# Designing a minibinder for a CopG family regulator

The target is a CopG family transcriptional regulator from Enterobacteriaceae, or possibly one domain of it. The binding site lies toward its C-terminal end, where helices and loops present a mix of nonpolar and charged side chains.

Target sequence: MSKKNERKISGADPVNKHISCQIKLSPIADNKLISVQTMLKKNKARISKASLINMLIENLNVDEIYDIARIHIEDELKQELTQKYQNTEMEEHDMEIIRQMIKNNFS

Starting binder, 84 residues: MSEAARKIKEALIEILKDPSLSVEEAIAESEALKEKAYEEITDPEERKYIVRKVNVALFALELAGIEGESTEAVWEVLKPYLEE

All structures and binding effects here are computed estimates that only experiments could confirm. Each round changes the template, meaning the best binder so far.

## Round 1: Glu62Leu

Binder Glu62, in helix 3, touches target Leu81, forms a salt bridge with target Lys84 and hydrogen-bonds to target Tyr85. Imagine a version that differs only by Glu62Leu. How would its affinity compare?

Predicted affinity is far lower, and no reliable binding arrangement emerges. Leucine can make neither polar interaction, which probably explains the loss.

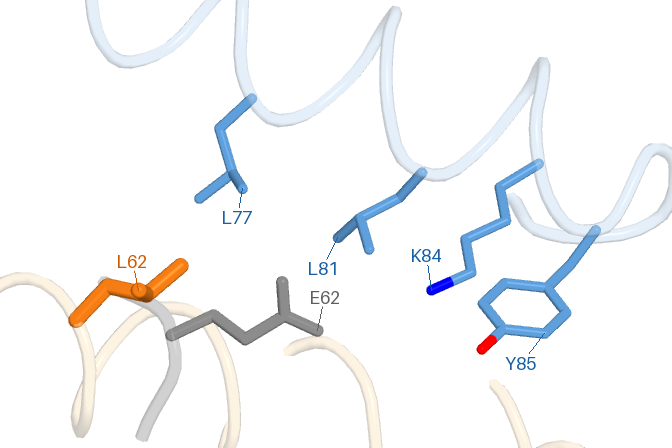
Glu62Leu near target Leu81, Lys84 and Tyr85, with the old side chain gray, the new one orange and target residues blue. Here and below, any dashes link polar atoms that lie close in one sampled model; the text follows the consensus of the predictions, so the two can differ.

## Round 2: Phe59Arg/Glu67Gln

In binder helix 3, Phe59 nestles among target Leu81, Tyr85, Ile98, Met101 and Ile102, while Glu67 touches target Asn105 and pairs with target Lys78. Does Phe59Arg/Glu67Gln strengthen the binder's hold?

No, predicted binding gets much weaker, and the binder's placement becomes uncertain. Arginine brings charge to a nonpolar patch and glutamine cannot form a salt bridge, so either could be responsible.

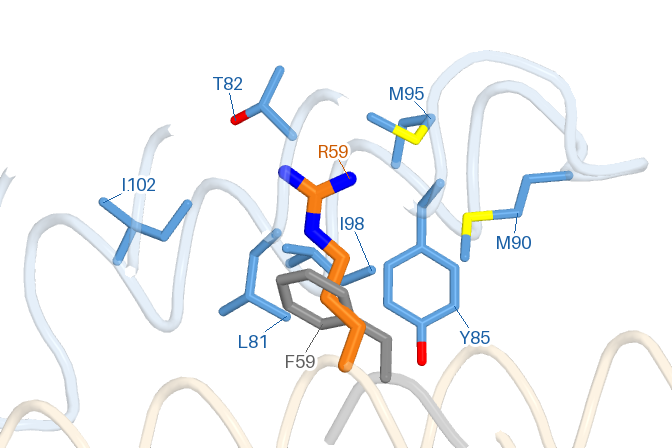
Phe59Arg with target Leu81, Tyr85, Ile98 and Ile102.

## Round 3: Leu63Glu/Glu69Met

Binder Leu63, in helix 3, contacts target Lys78, Met101 and Phe106, and Glu69, in the following loop, also meets that phenylalanine. True or false: with Leu63Glu/Glu69Met, the binder no longer binds as well.

False; it is predicted to bind about as well, in a shifted position. Glu63 forms salt bridges with target Lys78 and Arg99, and Met69 rests on target Ile102 and Phe106. Binder Arg52 loses target Met90, Glu91 and Asp94, so gains and losses may cancel. The template stays.

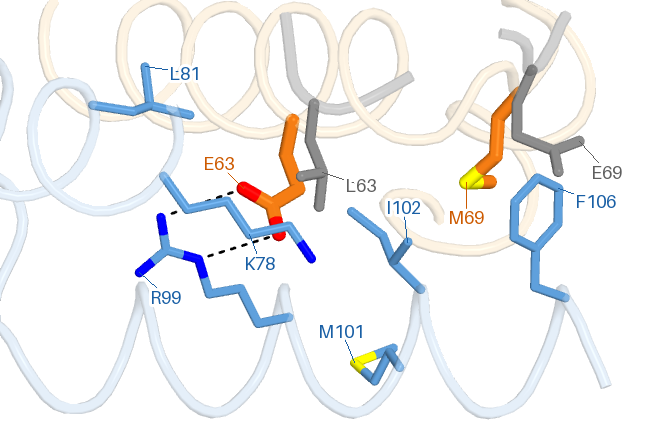
Leu63Glu/Glu69Met with target Lys78, Arg99, Ile102 and Phe106.

## Round 4: Glu62Lys/Tyr81Phe

Binder Glu62 pairs with target Lys84 and Tyr85. Binder Tyr81, in helix 4, lies against target His93, Asp94 and Ile97 and hydrogen-bonds to the aspartate. What would you expect Glu62Lys/Tyr81Phe to do to binding, if anything?

Probably weaken it, according to the prediction, which yields no dependable complex. The new lysine may repel target Lys84, and phenylalanine lacks tyrosine's hydroxyl. Their separate costs are unknown.

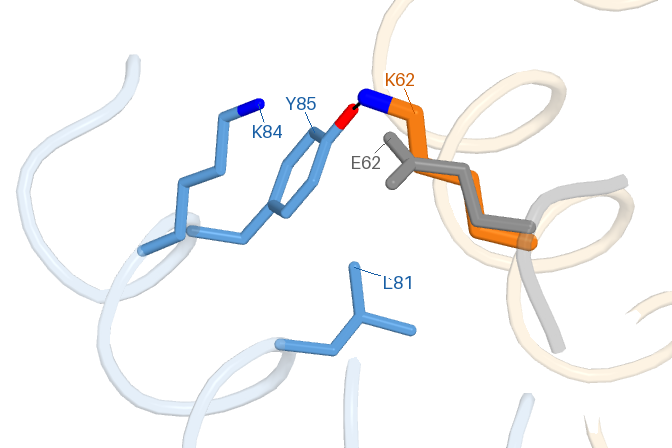
Glu62Lys with target Leu81, Lys84 and Tyr85.

## Round 5: Glu69Lys

The binder's loop residue Glu69 touches only target Phe106. Imagine reversing its charge with Glu69Lys. How would affinity compare with the template's?

Computed affinity is roughly unchanged. Lys69 keeps the same contact, suggesting that charge matters little here in this template. The change is not kept.

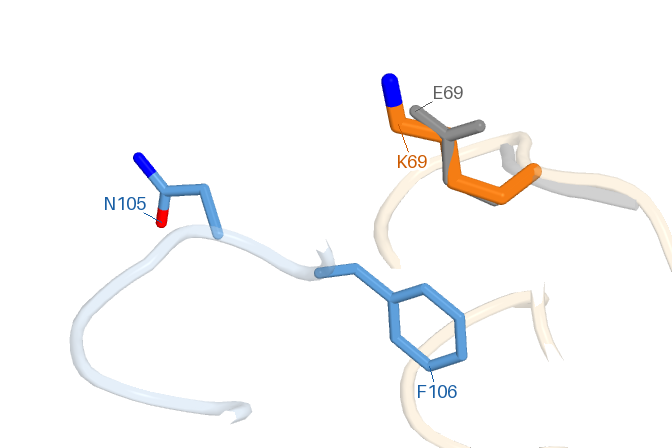
Glu69Lys with target Asn105 and Phe106.

## Round 6: Phe59Leu

Binder Phe59 sits in the patch formed by target Leu81, Tyr85, Ile98, Met101 and Ile102. Does Phe59Leu tighten the binder's grip?

No, modelled binding gets weaker, and the binder finds no convincing position. Leucine is nonpolar too, but probably too small to cover what the aromatic ring covers.

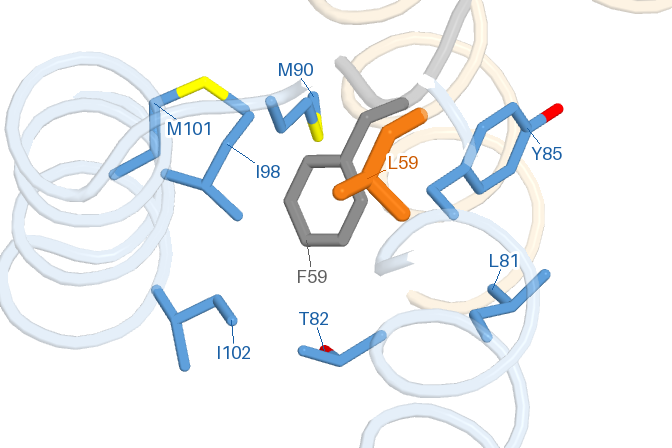
Phe59Leu with target Leu81, Tyr85, Ile98, Met101 and Ile102.

## Round 7: Asn55Asp/Glu84Phe

Binder Asn55, in helix 3, touches target Tyr85 and Thr88, while the binder's last residue, Glu84, only grazes target His93. True or false: Asn55Asp/Glu84Phe makes the binder bind less well.

False; predicted binding holds about level. Asp55 keeps target Tyr85 but loses Thr88, and Phe84 finds no lasting partner. The lost contacts seem to contribute little, and the template stays.

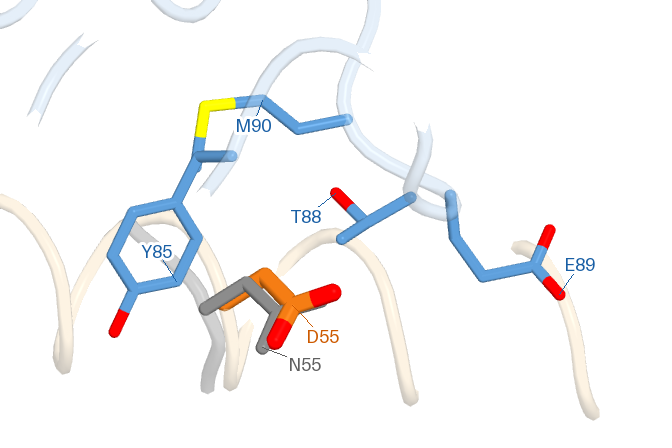
Asn55Asp with target Tyr85, Thr88 and Glu89.

## Round 8: Phe59Lys

The ring of binder Phe59 spans target Leu81 and Tyr85 on one helix and Ile98, Met101 and Ile102 on another. What would you expect from Phe59Lys?

The prediction is a large loss of binding, with no trustworthy arrangement. Lysine removes the ring and adds a charge that is costly to bury. Together with the leucine and arginine versions, this suggests the patch needs nonpolar bulk.

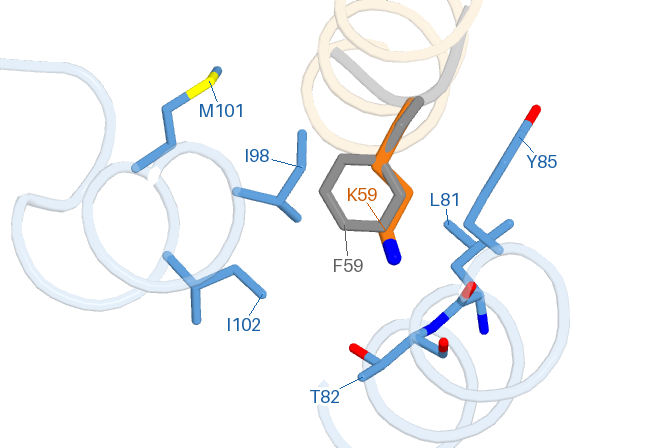
Phe59Lys with target Leu81, Tyr85, Ile98, Met101 and Ile102.

## Round 9: Val77Ala

Binder Val77, in helix 4, touches target Met101 and Phe106. Imagine trimming it with Val77Ala. How would affinity compare?

Predicted affinity is comparable. Ala77 keeps target Phe106 and loses Met101, while binder Ile66 gains target Lys78. Other binder residues also cover the methionine, which may make valine dispensable. The change is not kept.

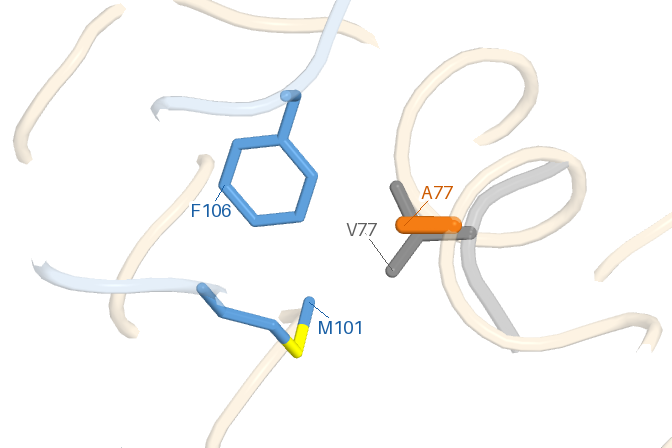
Val77Ala with target Met101 and Phe106.

## Round 10: Ala73Pro

Binder Ala73, near the start of helix 4, just brushes target Phe106. Does Ala73Pro strengthen binding?

Yes, predicted binding is much stronger, and this becomes the template. Pro73 settles against target Phe106. Binder Glu67 gains a hydrogen bond to that residue's backbone, and binder Leu63 and Glu69 reach target Ile102 and Ser107 respectively. Binder Tyr81 packs less closely with target Asp94 but keeps its hydrogen bond.

Proline is often comfortable in a helix's first turn, and its ring suits aromatic partners. It may both stiffen the binder and steady the end of the target chain.

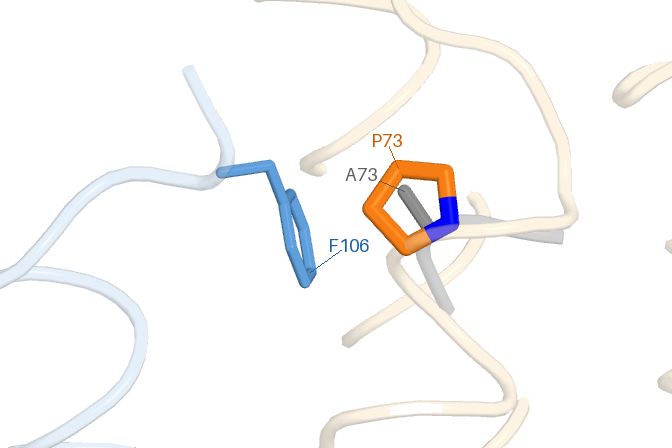
Ala73Pro with target Phe106.

## Round 11: Glu69Lys

With Pro73 in place, binder Glu69 touches target Phe106 and Ser107. True or false: with Glu69Lys, the binder no longer binds as well as the template.

True, it is predicted to bind less well. Lys69 trades those contacts for a hydrogen bond to the backbone of target Asn105. Binder Glu67 loses its backbone bond to target Phe106, and binder Leu78 leaves target Met101. The same change was neutral in round 5, so it probably disturbs an arrangement that came with the proline.

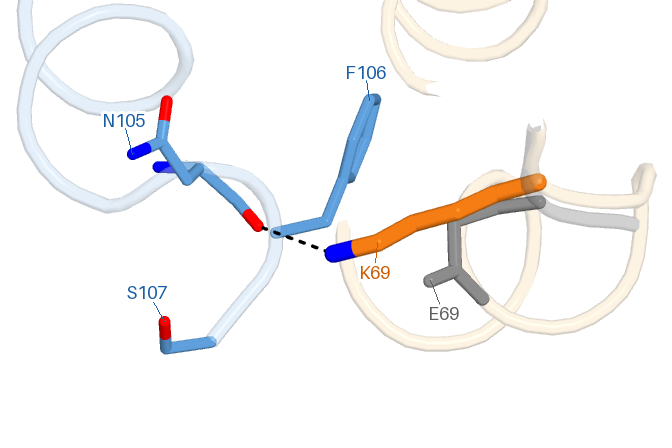
Glu69Lys with target Asn105, Phe106 and Ser107.

## Round 12: Lys48His/Leu58Phe

In binder helix 3, Lys48 now makes only glancing contact with target Glu89, and Leu58 rests on target Tyr85. What would you expect Lys48His/Leu58Phe to do?

Probably nothing, as computed binding stays about the same. His48 hydrogen-bonds to target Glu89 and Glu91, and Phe58 stays on target Tyr85. However, binder Arg52 loses its contact with Glu89 and its salt bridge to Glu91, so the new bonds may merely replace old ones. Neither change is kept.

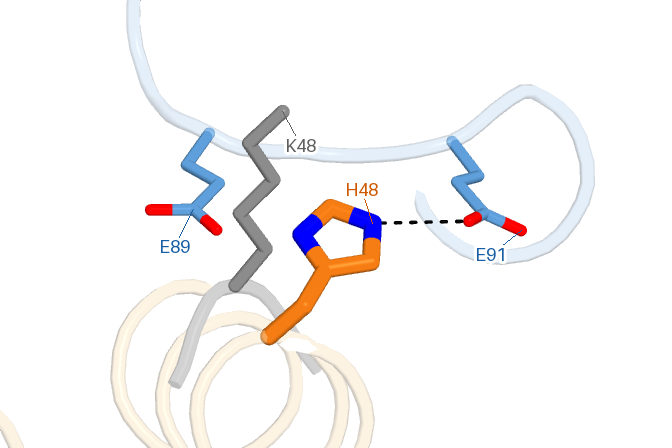
Lys48His with target Glu89 and Glu91.

## Round 13: Glu62Leu/Tyr81Gln

Binder Glu62 still bonds to target Lys84 and Tyr85, while binder Tyr81 touches target His93 and Ile97 and hydrogen-bonds to Asp94. Imagine a version carrying Glu62Leu/Tyr81Gln. How would its affinity compare?

Modelled affinity is far lower, with no well-defined complex. Glu62Leu alone was very costly in round 1 and could explain this, so the effect of glutamine remains unclear.

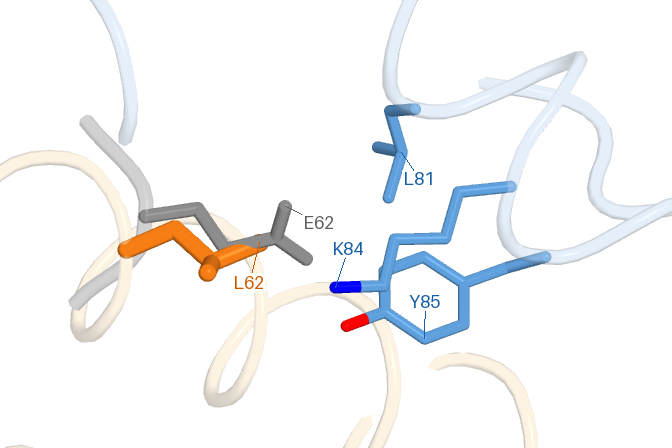
Glu62Leu with target Leu81, Lys84 and Tyr85.

## Round 14: Tyr81Leu

Binder Tyr81 offers its ring to target His93 and Ile97 and a hydrogen bond to target Asp94. Does Tyr81Leu improve the binder's hold?

No, predicted binding gets much weaker. The new leucine touches target Ile98 instead, binder Phe59 picks up target Met90 and Met95, and binder Arg52 loses target Glu89, Met90 and Glu91. Tyrosine's ring and hydroxyl probably help keep the two surfaces aligned.

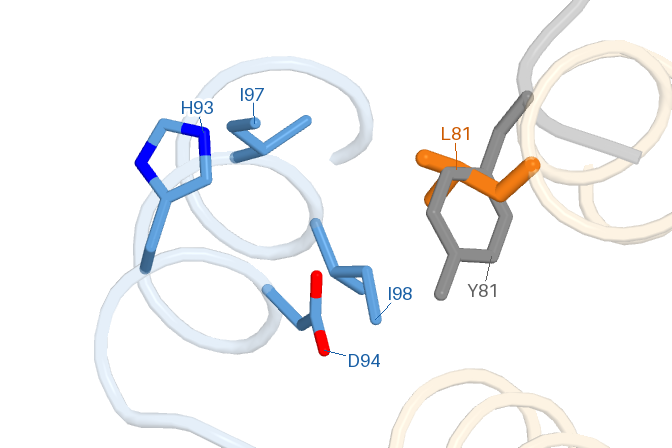
Tyr81Leu with target His93, Asp94, Ile97 and Ile98.

## Round 15: Leu58Met/Ala60Gly

In binder helix 3, Leu58 contacts target Tyr85 and Ala60 contacts target Met101. True or false: with Leu58Met/Ala60Gly, the binder binds less well.

False; it is predicted to bind better, and this becomes the template. Met58 stays on target Tyr85, while Gly60 only skims target Met101 and Phe106. Target Glu89 gains a contact with binder Val51, a salt bridge with Arg52 and a backbone hydrogen bond with Asn55, although binder Glu69 loses target Ser107. The helix may sit more snugly against the Glu89 loop, but this round cannot credit either change alone.

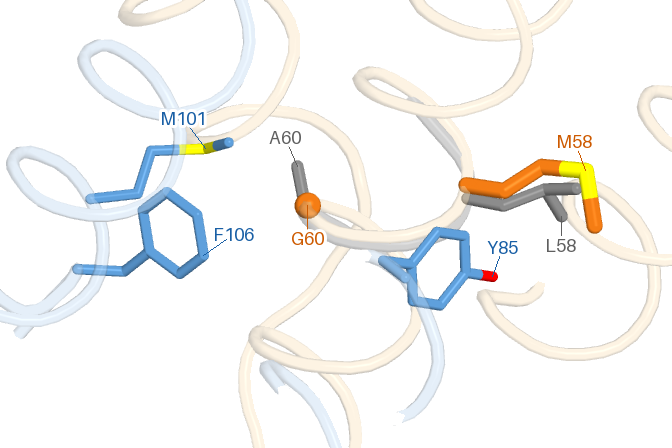
Leu58Met/Ala60Gly with target Tyr85, Met101 and Phe106.

## Round 16: Met58Leu

Binder Met58 lies against target Tyr85. What would you expect from Met58Leu, with Gly60 left in place?

The prediction is weaker binding, so methionine stays. Leu58 still touches target Tyr85, but the newly gained links from binder Val51, Arg52 and Asn55 to target Glu89 disappear. Methionine therefore contributes in this template, perhaps because its flexible, unbranched chain lets the neighboring loop settle. Glycine's own contribution remains unknown.

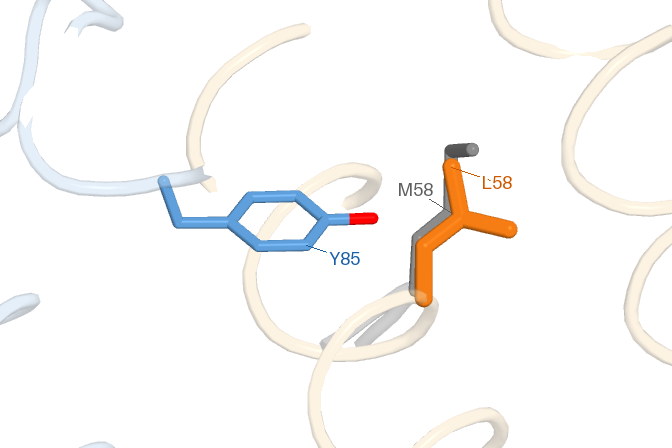
Met58Leu with target Tyr85.

## The final design

The best design comes from round 15 and carries Leu58Met/Ala60Gly/Ala73Pro. It is predicted to bind far better than the starting binder, with a confidently modelled interface.

Final sequence: MSEAARKIKEALIEILKDPSLSVEEAIAESEALKEKAYEEITDPEERKYIVRKVNVAMFGLELAGIEGESTEPVWEVLKPYLEE

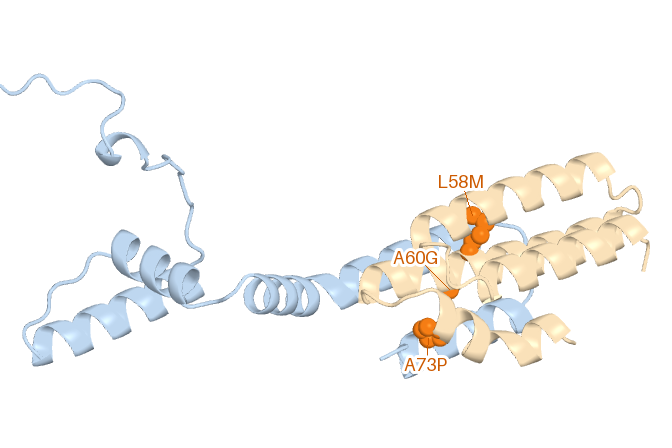
The whole final complex, with the target pale blue, the binder pale orange and side chains that differ from the start as orange spheres.

## What this target wants

The predictions favor three main anchors on the binder. Position 59 calls for a large aromatic ring among target Leu81, Tyr85, Ile98, Met101 and Ile102. Position 62 calls for glutamate, paired with target Lys84 and Tyr85. Position 81 calls for tyrosine, lying against target His93 and Ile97 and hydrogen-bonding to Asp94.

At the edges, they favor proline at binder position 73, against target Phe106, and methionine at 58, against target Tyr85, in the company of Gly60. These go with polar links from binder Glu67 to the backbone of target Phe106, and from binder Arg52 and Asn55 to target Glu89. Binder positions 48, 55, 63, 77 and 84 appear more forgiving, though all but 77 were changed only in pairs.

The predictions argue against a charged or smaller residue at 59, losing the acid at 62, leucine at 81, and lysine at 69 once Pro73 is present. They also caution against adding contacts that merely displace existing ones.